# Fitting a nanobody to an AlpA family protein

An arginine on one of the target's helices offers a binder three things at once: a positive charge, a long side chain to lean on and a backbone open to hydrogen bonding. It belongs to an AlpA family phage regulatory protein from the Alteromonas/Salinimonas group.

Target sequence: MQSSISILKQCEVLEITRQSSTTLWRQVKAGTFSPPIQIGAKATGYIKDEVNAVLTARSIGMPEKELKALVKKLVAQRKERANRLLETIAA

Starting nanobody: QVQLQESGGGLVQAGGSLRLSCAASGNTKRILIMGWYRQAPGKERELVASIFVFGATNYADSVKGRFTISRDNAKNTVYLQMNSLKPEDTAVYYCAASLGFIDYGQLSRPSKYDYWGQGTQVTVSS

Backbone model:
Amino acid sequence: MQSSISILKQCEVLEITRQSSTTLWRQVKAGTFSPPIQIGAKATGYIKDEVNAVLTARSIGMPEKELKALVKKLVAQRKERANRLLETIAA
Amino acid sequence: QVQLQESGGGLVQAGGSLRLSCAASGNTKRILIMGWYRQAPGKERELVASIFVFGATNYADSVKGRFTISRDNAKNTVYLQMNSLKPEDTAVYYCAASLGFIDYGQLSRPSKYDYWGQGTQVTVSS
């Protein structure tokens, strides 16, 4: 992928958030933290800008409902960007 | 290892202004949150303002509208602009930094911050 995207390993996310892996997993399942992406056969990572967005929202006390909406938007932005690229190539 | 150095304190008349600076040095790349606490004689240390590395800010109710926290990432320096100062603002002001995330409801807990400055005295005369 383009070098402009920064990826964090799970251990880096856990260090930043001071959370357990179980807590992070529960947050991802609940839709209150951005989910990881597959970056290799056995490798996953987190998009740094998405982690930063989630942590910014939490730092100002964003209500859970709004935080879930933010996470949905972040994931949709991944798909929207990919779709625009594929449409450009297909044209 | 992070070192925090405050400056800008002093004596000022009520209604006046001061700007505090907190310069961070050492291993600063991992700082996520910086903030200002103050402690008046006979009182507990209280959060004044905090700034998240991505720009989000929080203020104590007692200073909202009068104080502004800001950050110069190039200088690794955080500022506290204090306007419309009152005698009640008299305190030692401490800079604090955390390498880990602090949730909104825990920003006022001193134990969540990893590094502290030596403090700078602000005295507001009536």

All structures and effects here are computed, not measured. Each mutant is compared with the parent sequence, the best design so far. Numbering runs sequentially along each chain, not by an antibody scheme. Swaps are always in the nanobody, whose binding loops are CDR1, CDR2 and CDR3.

## 1. What do Thr57Leu and Asn58Glu do in CDR2?

Thr57 has no lasting contact, while Asn58 hydrogen-bonds to the backbone of target Ser59. The predicted effect is strongly negative, with no reliable binding pose. One possible reason is that glutamate cannot donate a hydrogen bond as asparagine does.

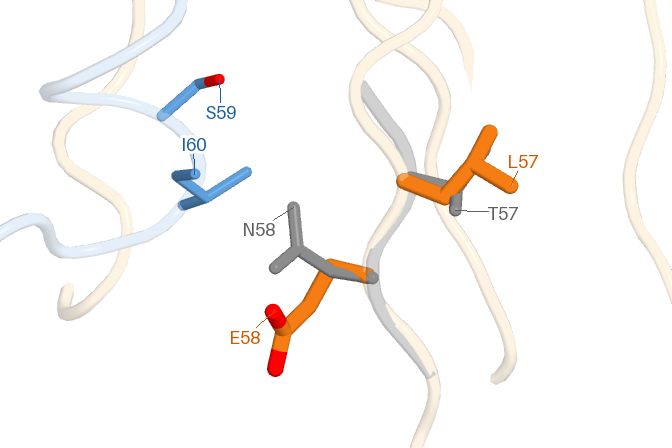
Thr57Leu and Asn58Glu overlaid on the parent pose, with old side chains gray, new ones orange, and target Ser59 and Ile60 blue. These views use one predicted model apiece and draw its polar contacts as dashes; some don't hold up in repeat predictions, and the text doesn't count them.

## 2. What if Asn58Glu comes with Tyr104Met?

In CDR3, Tyr104 shares a backbone hydrogen bond with target Arg58 and covers Ser59, Ile60 and Gly61, the stretch that nanobody Asn58 also holds. The modelled interaction gets much weaker. No dependable pose emerges, perhaps because two neighboring grips change together.

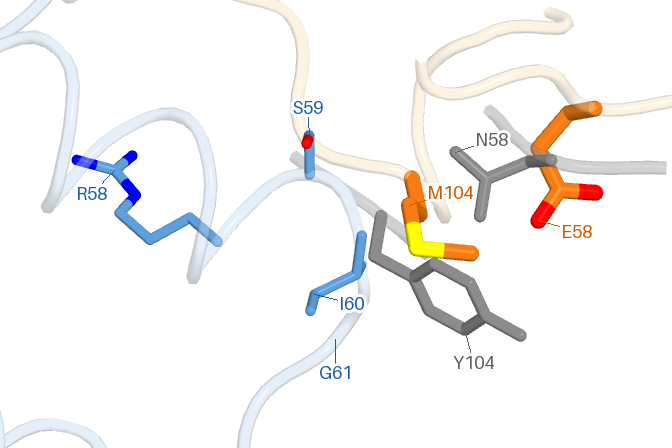
Asn58Glu and Tyr104Met beside target Arg58 through Gly61.

## 3. How do Asp103Tyr and Tyr104Asp fare?

These swaps exchange Asp103, which forms a salt bridge with target Arg58, and the ring covering target Ser59 through Gly61. The exchange is computed to be highly unfavorable, and the pose is uncertain. Charge and ring probably each need their own place.

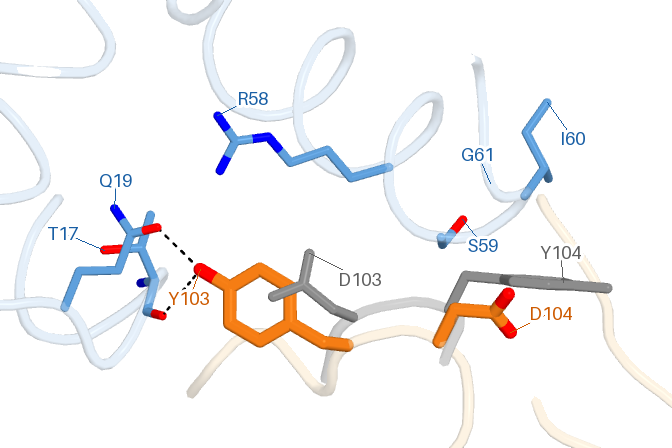
Asp103Tyr and Tyr104Asp, with target residues including Arg58 through Gly61.

## 4. What follows from Arg30Lys and Phe101Pro?

Arg30 in CDR1 forms a salt bridge with target Glu15. Phe101 in CDR3 bonds backbone to backbone with target Ile16 and rests against Thr17, Leu55, Arg58 and Ser59. The predicted effect is large and negative, leaving no trustworthy pose. Proline lacks both an aromatic ring and a backbone NH, which may explain it.

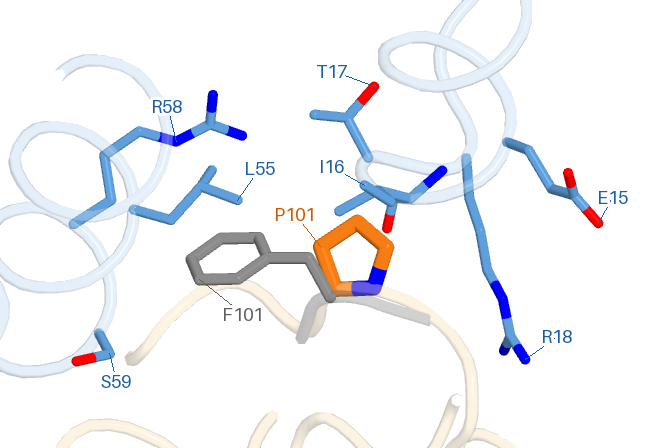
Phe101Pro overlaid on the parent pose, near target Ile16, Leu55 and Arg58.

## 5. What do Gly100Ala and Tyr113Trp change?

In CDR3, Gly100 only grazes target Ile16 and Arg18, and Tyr113 has no stable partner. The modelled interaction gets stronger, and both swaps enter the parent sequence. Ala100 now rests on target Arg18, while Trp113 still lacks a partner. The added methyl may fill a gap, though neither swap is tested alone.

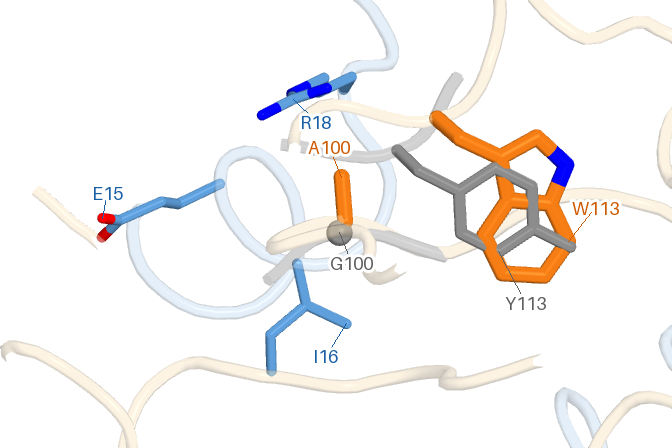
Gly100Ala and Tyr113Trp with target Glu15, Ile16 and Arg18.

## 6. How does the site respond to Leu32Tyr and Leu99Asn?

Leu32 in CDR1 sits against target Ile16, and Leu99 in CDR3 brushes target Arg18. The pair is computed to be favorable and is carried forward. Tyr32 spans target Ile16 and Leu55, while Asn99 stays peripheral.

Nearby, Phe54 trades target Asn52 for Leu55 and Thr56, Phe101 adds packing against target Ile16, and Phe52 leaves target Leu55. The hydrophobic patch may be better covered overall.

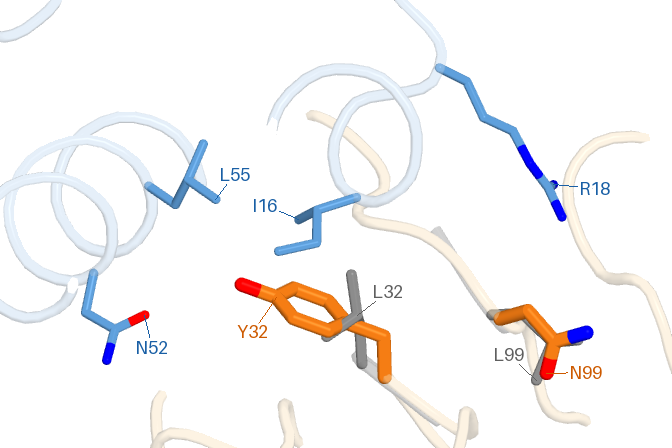
Leu32Tyr and Leu99Asn with target Ile16, Arg18, Asn52 and Leu55.

## 7. What about Ile33Val and Gly105Pro?

Neither Ile33 in CDR1 nor Gly105 in CDR3 consistently touches the target. The predicted effect is positive, so both swaps join the parent sequence. The new residues make no lasting contacts either, leaving the gain unexplained, although proline could stiffen the loop.

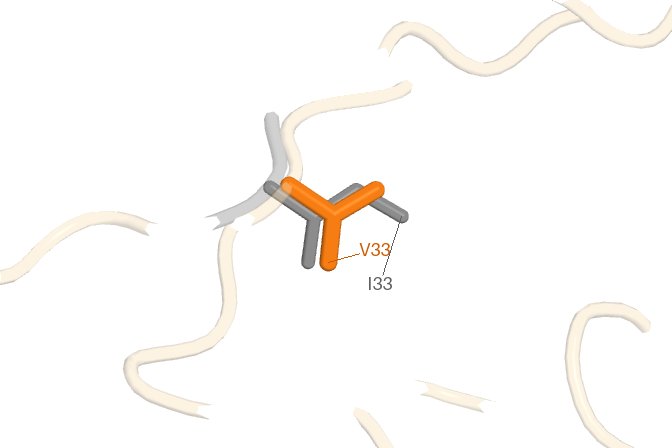
Ile33Val, with no target residue near enough to draw.

## 8. What happens with Tyr32Met and Phe101Ile?

Both original rings lie against target Ile16 and Leu55, and Phe101 also reaches target Arg58 and Ser59. The modelled interaction becomes far weaker. Met32 holds only target Ile16, and Ile101 keeps the backbone bond but packs only against target Leu55. Asp103 gains packing on target Arg58, apparently too little to compensate.

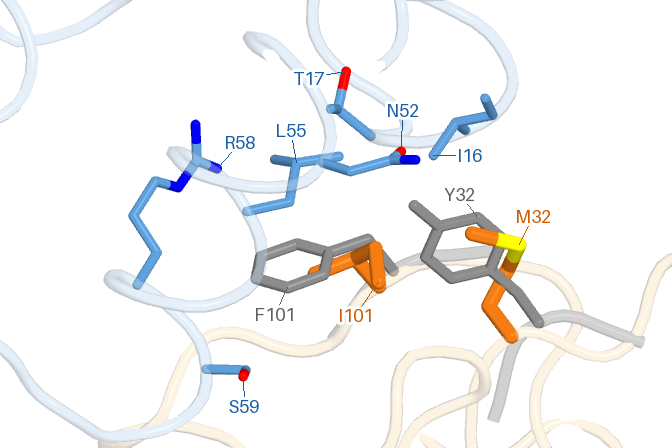
Tyr32Met and Phe101Ile near target Ile16, Leu55, Arg58 and Ser59.

## 9. Where do Asn99Leu and Tyr104Phe lead?

Asn99 skims target Arg18, while Tyr104 lies across target Ser59 through Gly61. The predicted effect is about neutral, and the parent sequence stays. Both replacements keep those contacts, suggesting that the hydroxyl at 104 is dispensable.

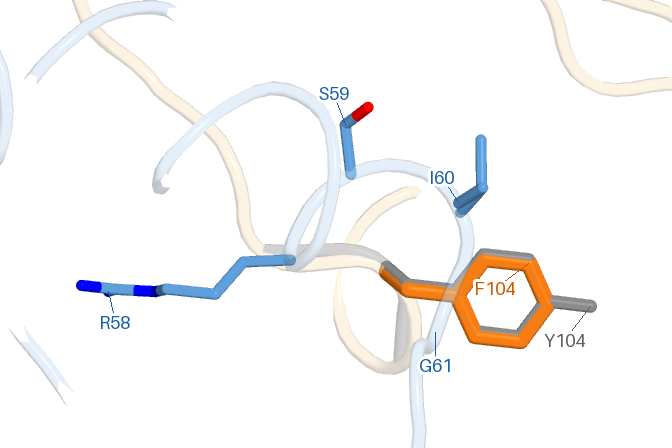
Tyr104Phe beside target Arg58 through Gly61.

## 10. How do Tyr32Trp and Phe101Ser compare with the parent sequence?

These swaps alter the two rings sharing target Ile16 and Leu55. The mutant is computed to be very unfavorable. Trp32 retains both contacts, whereas Ser101 keeps its backbone bond but loses packing against target Ile16, Arg58 and Ser59. That makes position 101 the likelier cause.

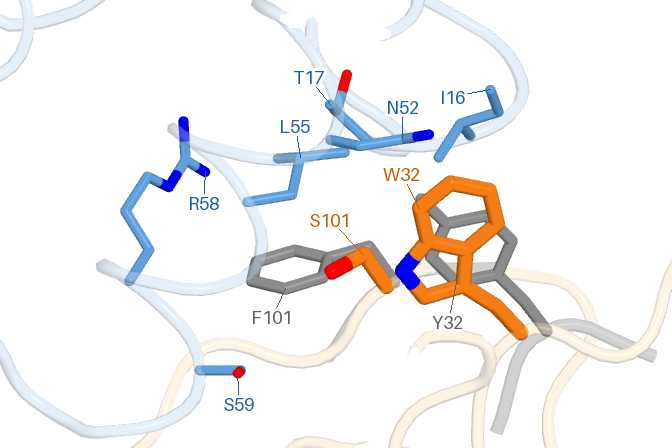
Tyr32Trp and Phe101Ser near target Ile16, Leu55 and Arg58.

## 11. What comes of Asn58Gln and Phe101Glu?

Asn58 bonds to target Ser59, and Phe101 nestles among target Ile16, Leu55, Arg58 and Ser59. A strongly negative effect is predicted, with no settled pose. Burying a charge beside hydrophobic residues is probably costly, and the longer glutamine may also fit poorly.

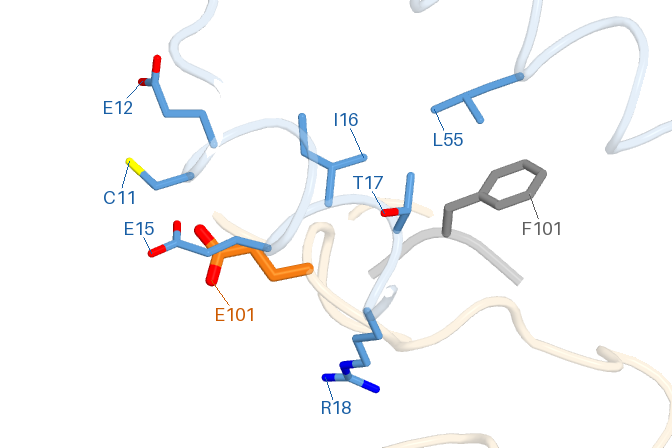
Phe101Glu overlaid on the parent pose, near target Glu15, Ile16 and Leu55.

## 12. What do Phe52Met and Tyr104Leu bring?

Phe52 in CDR2 touches target Ser59, and Tyr104 covers target Ser59 through Gly61. The modelled interaction weakens sharply. Met52 keeps its contact and Tyr32 gains a hydrogen bond to target Asn52, but Leu104 only grazes the surface. A flat ring seems to suit that stretch better than a branched chain.

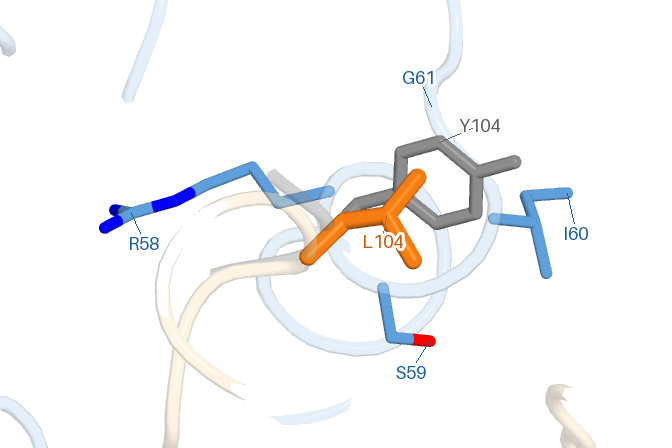
Tyr104Leu beside target Arg58 through Gly61.

## 13. How do Phe52Asp and Phe101Val play out?

Both phenylalanines touch target Ser59, with Phe101 extending to target Ile16, Leu55 and Arg58. The swaps are computed to be strongly unfavorable. Asp52 hydrogen-bonds to target Ser59, but Val101's packing shrinks to target Leu55, which Tyr32 and Phe54 both lose. The new bond likely cannot repay the lost hydrophobic contact.

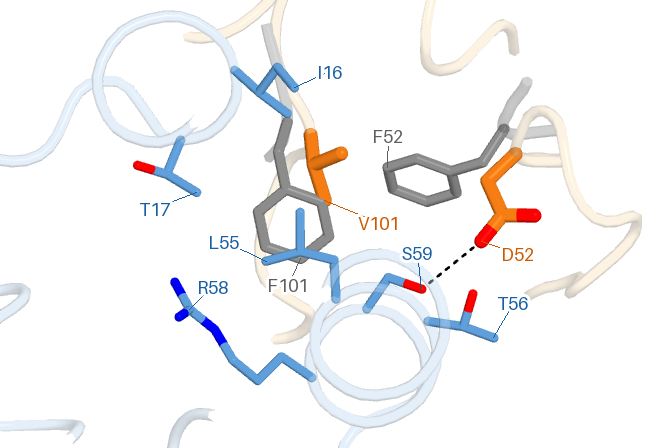
Phe52Asp and Phe101Val near target Ile16, Leu55, Thr56 and Ser59.

## 14. What is the effect of Tyr32Ile and Ala100Gly?

Tyr32 bridges target Ile16 and Leu55, and Ala100 leans on target Arg18. Here the predicted effect is negative. Ile32 misses target Leu55, Gly100 makes only glancing contact, and Phe101 stops packing against target Ile16. The smaller residues appear to undo earlier gains.

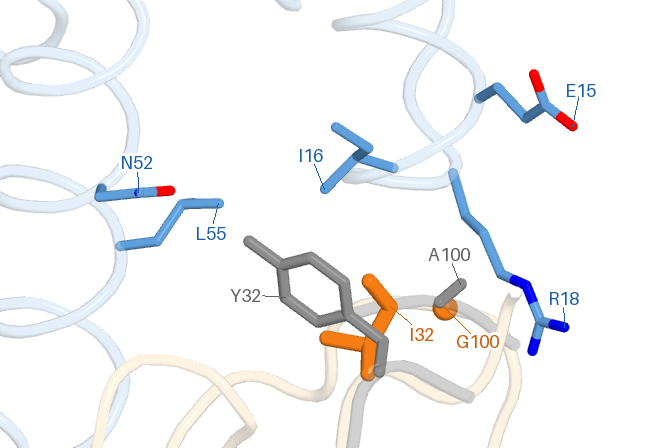
Tyr32Ile and Ala100Gly near target Ile16, Arg18 and Leu55.

## 15. What happens with Tyr104Asp and Asp114Glu?

Tyr104 covers target Ser59 through Gly61, while Asp114 in CDR3 forms a salt bridge with target Arg18. The modelled interaction gets much weaker, and the pose is unreliable. Since glutamate preserves the charge at 114, the lost ring is the more plausible cause.

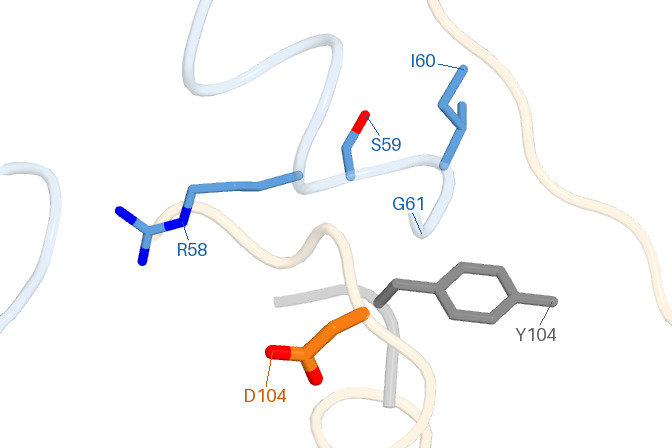
Tyr104Asp overlaid on the parent pose, beside target Arg58 through Gly61.

## 16. How do Ser98Tyr and Tyr104Arg fare?

Ser98 in CDR3 lightly touches target Arg18, and Tyr104 rests on target Ser59 through Gly61. This mutant is computed to be highly unfavorable, with no convincing pose. Arg104 might repel target Arg58, or Tyr98 might crowd the loop.

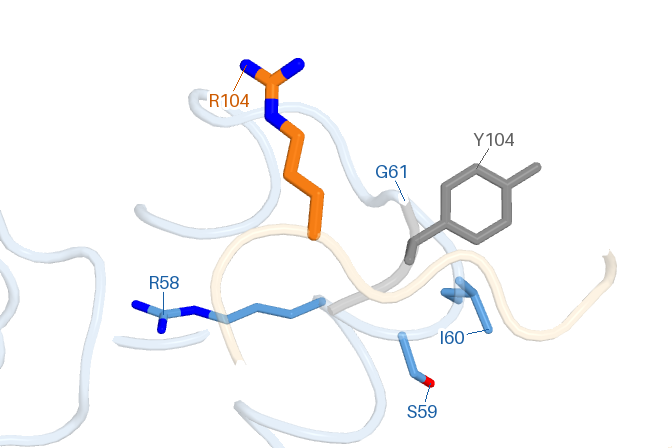
Tyr104Arg beside target Arg58 through Gly61.

## 17. What do Arg30Asn and Tyr32Ala do in CDR1?

Arg30 pairs with target Glu15, and Tyr32 lies on target Ile16 and Leu55. The predicted effect is strongly negative. Neither replacement maintains a contact, probably because both are too short and asparagine lacks the charge.

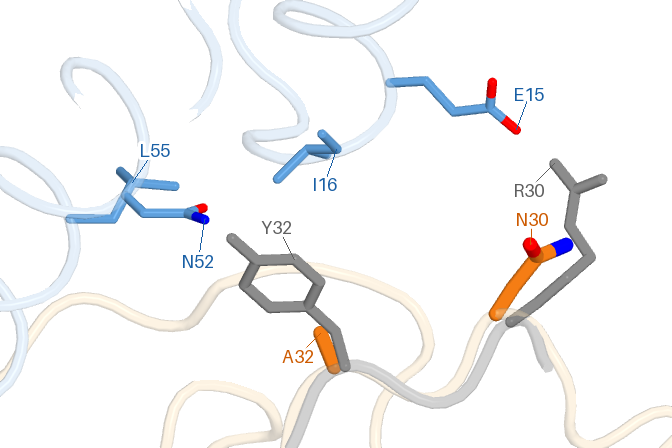
Arg30Asn and Tyr32Ala with target Glu15, Ile16, Asn52 and Leu55.

## What this target wants

The best design is mutant 7, which carries Leu32Tyr, Ile33Val, Leu99Asn, Gly100Ala, Gly105Pro and Tyr113Trp. Its interface is confidently predicted, and its modelled interaction is far stronger than the starting nanobody's.

Final sequence: QVQLQESGGGLVQAGGSLRLSCAASGNTKRIYVMGWYRQAPGKERELVASIFVFGATNYADSVKGRFTISRDNAKNTVYLQMNSLKPEDTAVYYCAASNAFIDYPQLSRPSKWDYWGQGTQVTVSS

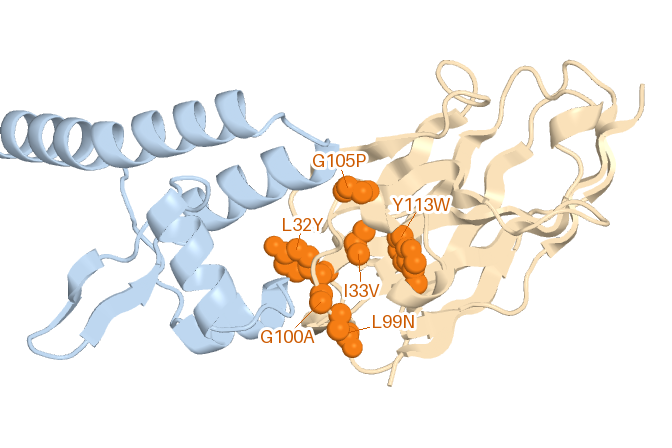
The whole final complex, with the target pale blue, the nanobody pale orange and side chains that differ from the start as orange spheres.

The predictions favor an aromatic core. Phe101 lies among target Ile16, Leu55, Arg58 and Ser59, with Tyr32 spanning the first two. Phe52 and Phe54 together cover target Leu55, Thr56 and Ser59, and either tyrosine or phenylalanine at 104 suits target Ser59 through Gly61.

Around that core, the favored design pairs Arg30 with target Glu15, Asp103 with target Arg58 and Asp114 with target Arg18. Ala100 also rests on that last arginine, and Asn58 bonds to the backbone of target Ser59.

The predictions argue against non-aromatic residues at 101 or 104, smaller side chains at 32 and longer ones at nanobody position 58. Because every mutant carries two swaps, these preferences are inferences, best supported at 101 and 104, where the pattern repeats with different partners.